Designing a minibinder for a PadR protein

The target is a protein from Bacillota that contains the N-terminal domain of PadR transcription regulators. The sequence used here may be just one domain of it.

Target sequence: MEIDKEVLRGYIDPIILSILAKADSYGYDIARQAKKSSNETFELKEGTLYVAFKRLEKNGYVVSYWQDGQAARRKYYHLTEKGAAFLQHKKQEWQFIKDLMDGFYKGDE

Starting minibinder, 92 residues: GIRVLKIILYDPDSSDYDEDDEFIDDDIPFAKTIFRVPKSPGSNEYVRLVAFYDLDTGEFAVMGEHPYFDEELEAELKSKTEELVKIVKALR

In silico complex, binder last:
């Protein structure tokens, strides 16, 4: 099943923030987690991630830092309190929409 | 050596577009460069690194895994990207 891309556009940031809510992470790992969690049906491309990270940092929802002492250094992202609050709002919004549409769709039978 | 596989400029005044890129905001100008980089000096094994260059600020970021990625490799990739950006802009 393929989701309409215009619908997906509104979920890019909440998806990334949900992954970061579990633990700090970096671009490659975030993409890997998103693909795994979607049962391989969804992929966050590098350009999509780059633009999303710039937007999330600009809005104060994440901060970045470099991980020292590894064989290859990586830029990690950390969810801020402001980002966590935004994510919580998006979760509530989603639950409201889900409950609403479940009611309509069940009545359709 | 290091080889450039592709460069795309996402500029508000540009018509360039990679169909594989999705959800790109029009107001964020950047260059995307795809590199093929040897895993170590002289190696037959290569990794793909994707670099992003902010066209407004010059900030440079690399995505991908390389076993010895360091500031020297990053500086080399950035220098190659800056040169290519100049060339591509001159051809427009």
């Amino acid at each position: 099943m393929e989701i309409d891309k215009e619908v997906l556009r509104g979920y890019i940031d909440p998806i990334i923030l949900s992954i970061l809510a579990k633990a700090d992470s970096y671009g490659y790992d975030i993409a890997r987690q998103a693909k795994k969690s979607s049962n391989e049906t969804f992929e966050l491309k590098e350009g999509t991630l780059y633009v999303a990270f710039k937007r999330l940092e600009k809005n104060g929802y994440v901060v970045s830092y470099w991980q020292d002492g590894q064989a290859a250094r990586r830029k990690y992202y950390h969810l801020t309190e402001k980002g966590a609050a935004f994510l919580q709002h998006k979760k509530q919004e989603w639950q409201f929409i889900k409950d609403l549409m479940d009611g309509f769709y069940k009545g359709d039978e | 050596g290091i080889r450039v596989l592709k460069i795309i400029l996402y500029d508000p005044d540009s018509s360039d577009y990679d169909e594989d890129d999705e959800f790109i905001d029009d107001d964020i100008p950047f260059a995307k460069t795809i590199f093929r980089v040897p895993k170590s000096p002289g190696s037959n094994e290569y990794v793909r690194l994707v670099a992003f260059y902010d066209l407004d600020t010059g900030e440079f970021a690399v995505m991908g895994e390389h076993p010895y990625f360091d500031e020297e490799l990053e500086a080399e990739l950035k220098s190659k990207t800056e040169e290519l950006v100049k060339i591509v802009k001159a051809l427009r």

The site spans a helical surface of the target, including Y28, E46, G47, Y50, V51 and K54, and a positively charged loop and strand carrying R73, R74 and K75. The binder meets it mainly with strands and loops.

Each candidate is built on the template, meaning the best design so far. All structures and binding effects described here are model predictions, not experimental findings.

1. Grafting D54N, E59H and P67A onto the starting template greatly loosens its predicted grip. Binder D54 and E59 form salt bridges with target K54 and K75, and the edits remove both negative charges. That may be the cause, though losing the proline could also relax a loop. No reliable bound structure emerges to settle it, and the edits are dropped.

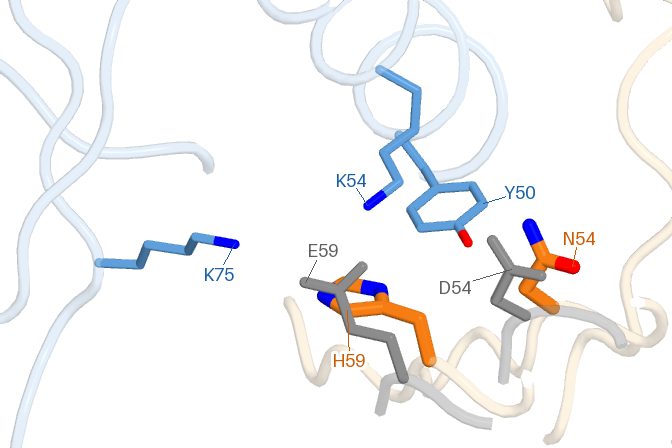
E59H and D54N beside target Y50, K54 and K75, with old side chains gray, new ones orange and target residues blue. Each close-up shows one of several predicted models, with close polar atoms joined by dashes; the description keeps to bonds found in a majority of the models.

2. From what the model says, combining F30V, A61L and E83A likely enhances binding. On the binder's strands, the smaller V30 keeps target Y50 but gives up V51, while the longer L61 reaches target Y50 and K75. Binder position 83 makes no lasting contact either way. Redistributing hydrophobic bulk may improve the fit, and this candidate becomes the template.

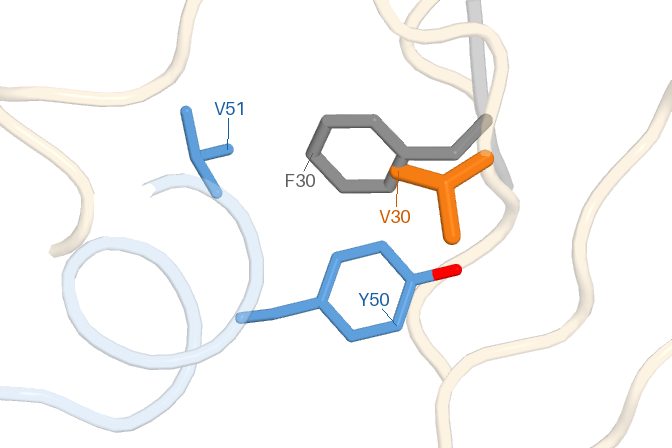
F30V next to target Y50 and V51.

3. Given E22A, F52L and E74D, predicted binding drops. Alanine barely reaches target K5, leucine misses the contact that the phenylalanine ring makes with target G47, and the shorter aspartate loses the salt bridge to target R73. Any of these losses could matter, and the template stays as it is.

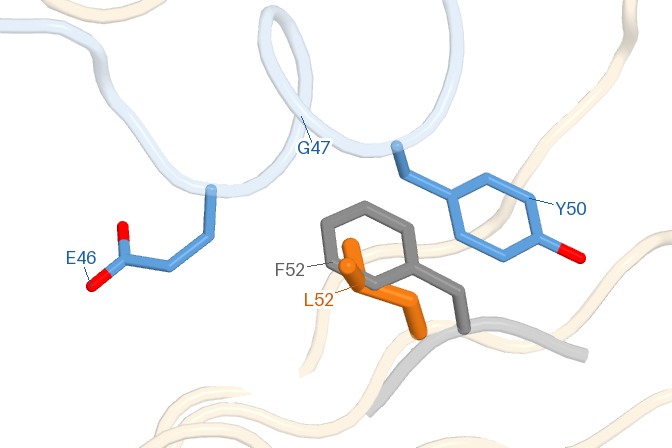
F52L with target E46, G47 and Y50.

4. Adding F23Y, D54N and E65I to the template loosens its modelled grip. The tyrosine, in a binder loop, keeps target T48 but loses R9. The other edits remove salt bridges to target K54 and R74, although isoleucine still rests against target Y28. Lost charge pairing is a plausible cause, and none of the edits is kept.

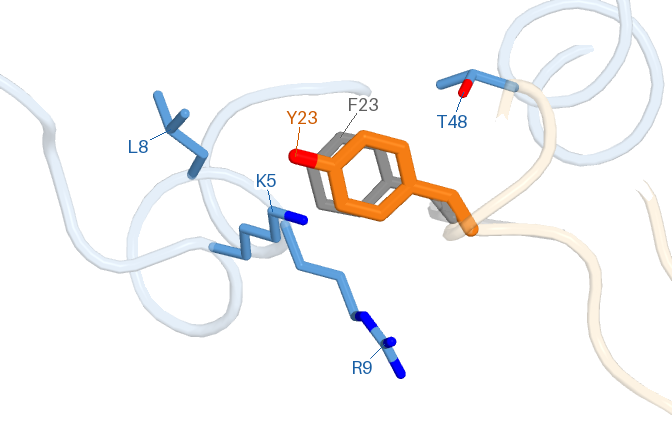
F23Y among target K5, L8, R9 and T48.

5. The model suggests that M63I alone likely enhances binding. From the binder's fourth strand, methionine touches target E46, L49, Y50 and F53, whereas isoleucine touches only E46, so the contacts do not explain the gain. Perhaps the stiffer, beta-branched side chain suits the strand better. The edit is carried forward.

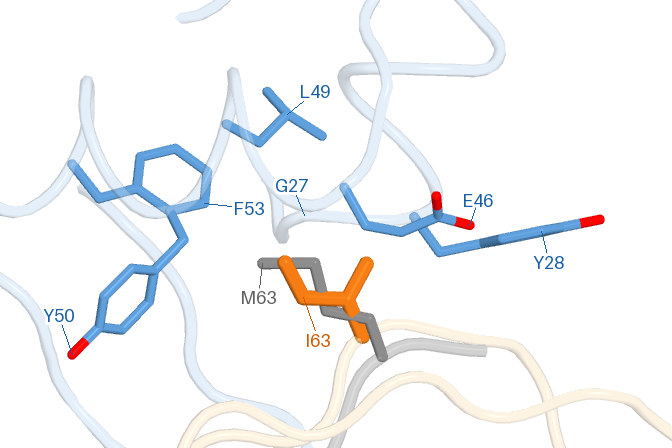
M63I with target G27, Y28, E46, L49, Y50 and F53.

6. With E65D and D70N, computed binding rises. Binder D65 gives up a hydrogen bond to target Y26 but keeps the packing against target Y28 and the salt bridge to R74. Binder position 70 only grazes target R73 either way. A shorter acid may hold the bridge with less flexibility, though neither loop edit is tested alone. Both join the template.

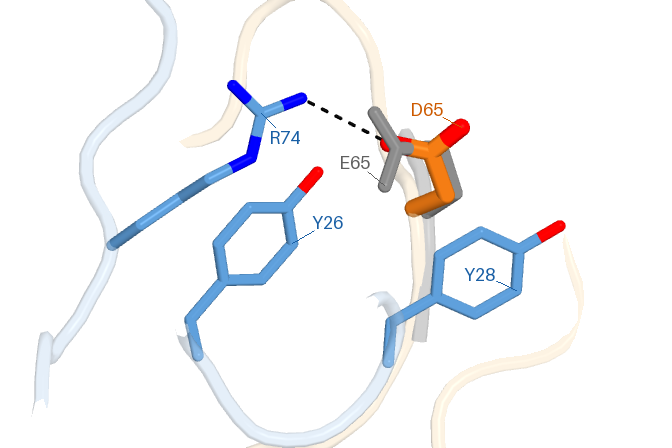
E65D beside target Y26, Y28 and R74.

7. Grafting V50A onto the template leaves its predicted grip about the same. Valine and alanine both lie against target E46 from the binder's third strand, so valine's extra methyl groups seem to add little. The template keeps valine.

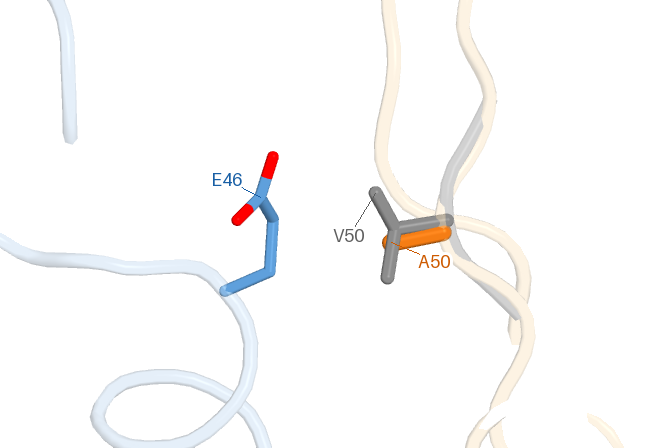
V50A next to target E46.

8. According to the model, F52Y, F69M and E71D together likely diminish binding greatly. The tyrosine adds a hydrogen bond to the backbone of target G47. However, binder position 69 loses its packing and backbone hydrogen bond with target R73, and position 71 loses its salt bridge there. Binder D65 also lets go of target R74. These losses may outweigh the new bond, and the candidate is set aside.

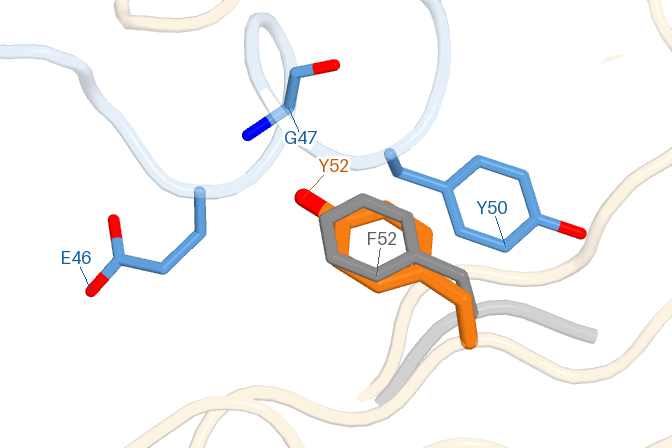
F52Y with target E46, G47 and Y50.

9. Given D20E, N70S and E74V, expected binding falls. Binder positions 20 and 70 have only glancing contacts to begin with. The clearer changes are at target R73, which loses both its salt bridge to binder position 74 and its backbone hydrogen bond to binder F69. A poorer hold on this arginine may be responsible. The template is unchanged.

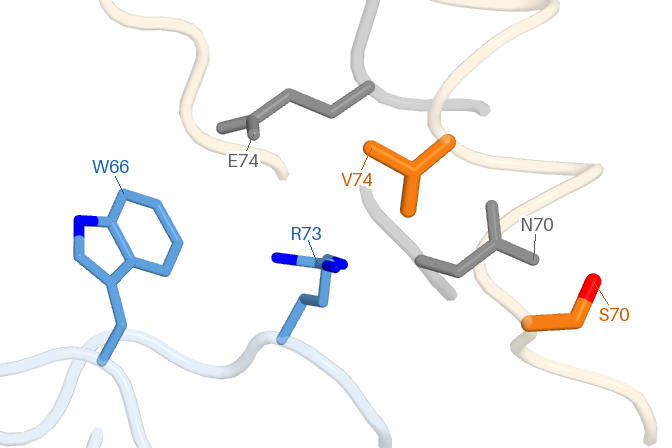
E74V and N70S near target W66 and R73.

10. Bringing L9V, R48L and E71L into the template improves its predicted grip. Binder L48 gives up a salt bridge to target E46, while binder L71 gives up one to target R73 but still packs against it. Binder position 9 has no steady contact. The contacts offer no clear explanation, though leucine can suit the hydrocarbon stem of an arginine. All three edits are kept.

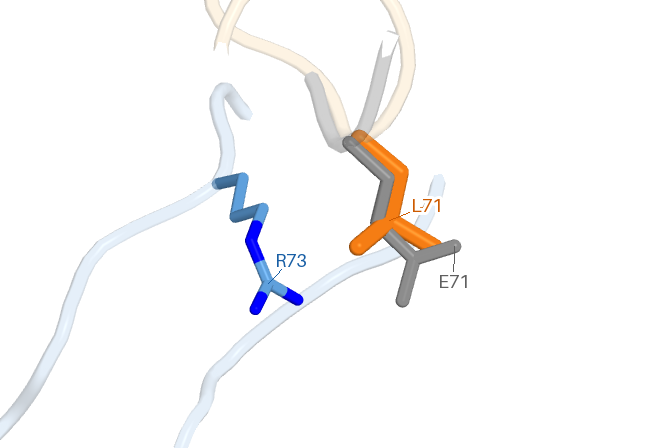
E71L beside target R73.

11. From what the model says, I63M with F69N and N70L likely weakens binding sharply. Methionine regains target L49, Y50 and F53, yet those contacts also accompanied the poorer design in the fifth comparison. Meanwhile, the edited binder loop trades its hold on target R73 for contacts with A71 and A72. Both changes may contribute, and the edits are discarded.

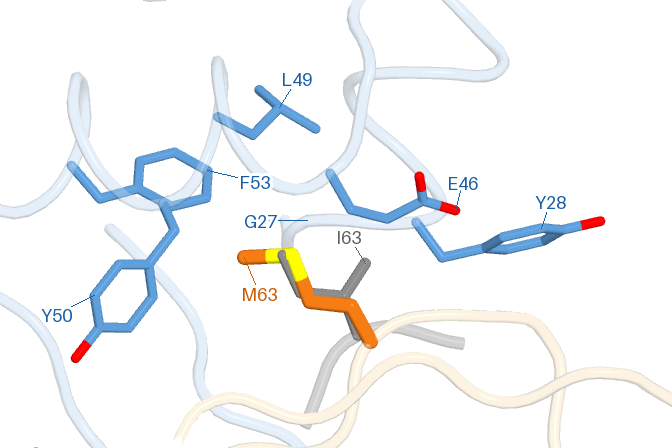
I63M among target G27, Y28, E46, L49, Y50 and F53.

12. With G64M alone, modelled binding drops. Glycine only brushes target Y28, while methionine packs against both Y28 and E46. Further along the binder, however, F69 loses its packing and backbone hydrogen bond with target R73. A bulky side chain here may displace the loop, so added contact need not help. Glycine stays.

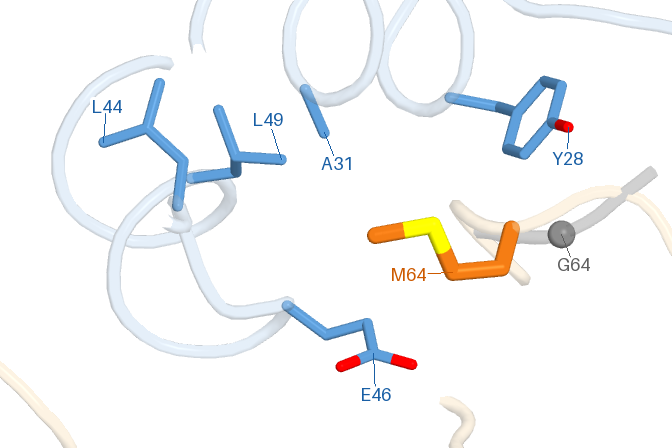
G64M with target Y28, A31, L44, E46 and L49.

13. Grafting F52Y, F60V and E74H onto the template greatly loosens its computed grip. Tyrosine again bonds to the backbone of target G47, valine loses a faint contact with target W66, and histidine forfeits the salt bridge to target R73. The missing bridge or the cost of burying a hydroxyl could be to blame. The template stands.

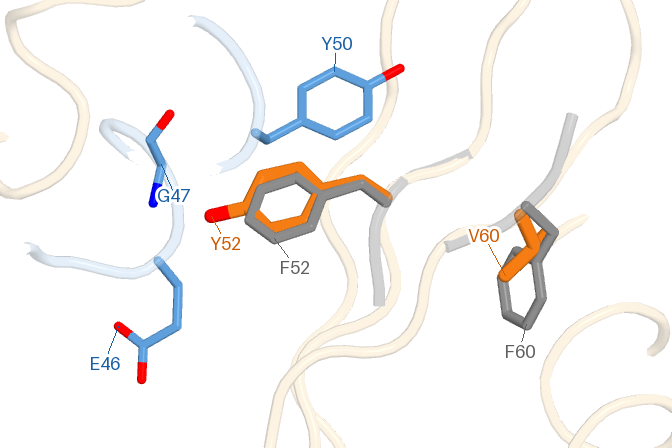
F52Y and F60V with target E46, G47 and Y50.

14. The model indicates that E22W, V30Y and L61I likely diminish binding by a wide margin. Tryptophan gains contacts with target L8, F42 and T48 but sacrifices the salt bridge to K5. Tyrosine keeps target Y50, and isoleucine adds target W66. Binder F69 again releases target R73, and the new packing apparently cannot make up for the losses. Nothing is carried forward.

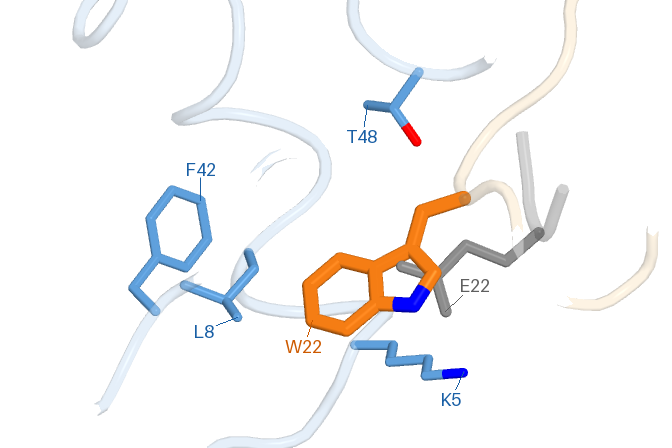
E22W among target K5, L8, F42 and T48.

15. Given F52L and G64L, predicted binding drops steeply. Binder L52 loses target G47, and binder L64 settles against target Y28. The binder shifts on the target, and its F69 parts from target R73. This echoes the third and twelfth candidates, suggesting that both edits may disturb the fit. Neither is kept.

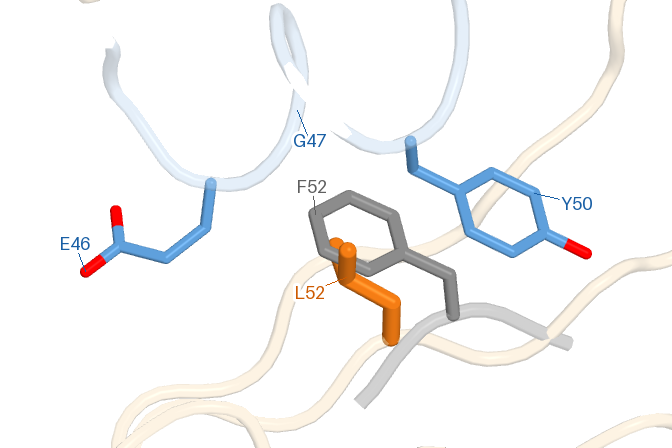
F52L beside target E46, G47 and Y50.

16. Putting D65S into the template greatly loosens its predicted grip. Serine still touches target Y28 but cannot form the salt bridge to R74. Binder E59 gains bridges to target K54 and K75 without rescuing the result. As the only edit, this points to the value of a negative charge at this particular spot. Aspartate stays.

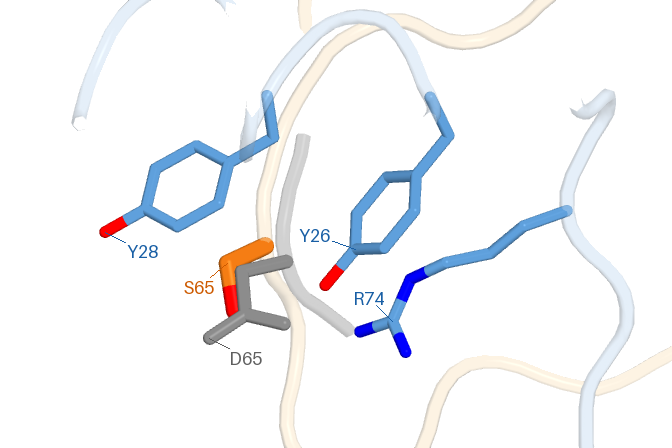
D65S with target Y26, Y28 and R74.

The best design overall is the tenth candidate, which carries L9V, F30V, R48L, A61L, M63I, E65D, D70N, E71L and E83A. It is predicted to bind far better than the starting design, and its interface is modelled with confidence.

Final sequence: GIRVLKIIVYDPDSSDYDEDDEFIDDDIPVAKTIFRVPKSPGSNEYVLLVAFYDLDTGEFLVIGDHPYFNLELEAELKSKTEALVKIVKALR

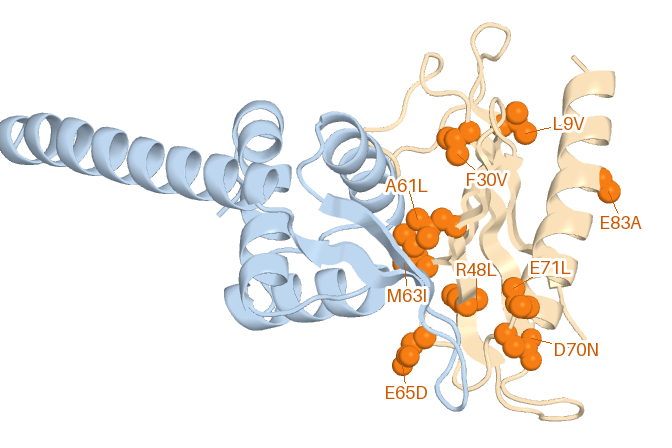
The final complex, with the target pale blue, the binder pale orange and side chains that differ from the start as orange spheres.

What does this target want from a binder? The predictions favor a hydrophobic center edged with acids. In the center, binder F52 lays a ring across target E46, G47 and Y50, flanked by aliphatic side chains at binder positions 24, 28, 30, 61 and 63. Isoleucine is preferred to methionine at binder position 63, while position 50 accepts valine or alanine.

Among the acids, the strongest case is for binder D65 facing target R74. Grouped edits also suggest keeping binder E22, D54 and E74 opposite target K5, K54 and R73, respectively. That last arginine is also held by binder F69 and L71, and every candidate that breaks its backbone hydrogen bond with F69 fares worse in the model.

The predictions argue against neutralizing those acids, adding bulk at binder G64 and, less certainly, replacing binder F52 with leucine or tyrosine. They favor preserving the hold on target R73 and R74 over simply adding contacts elsewhere.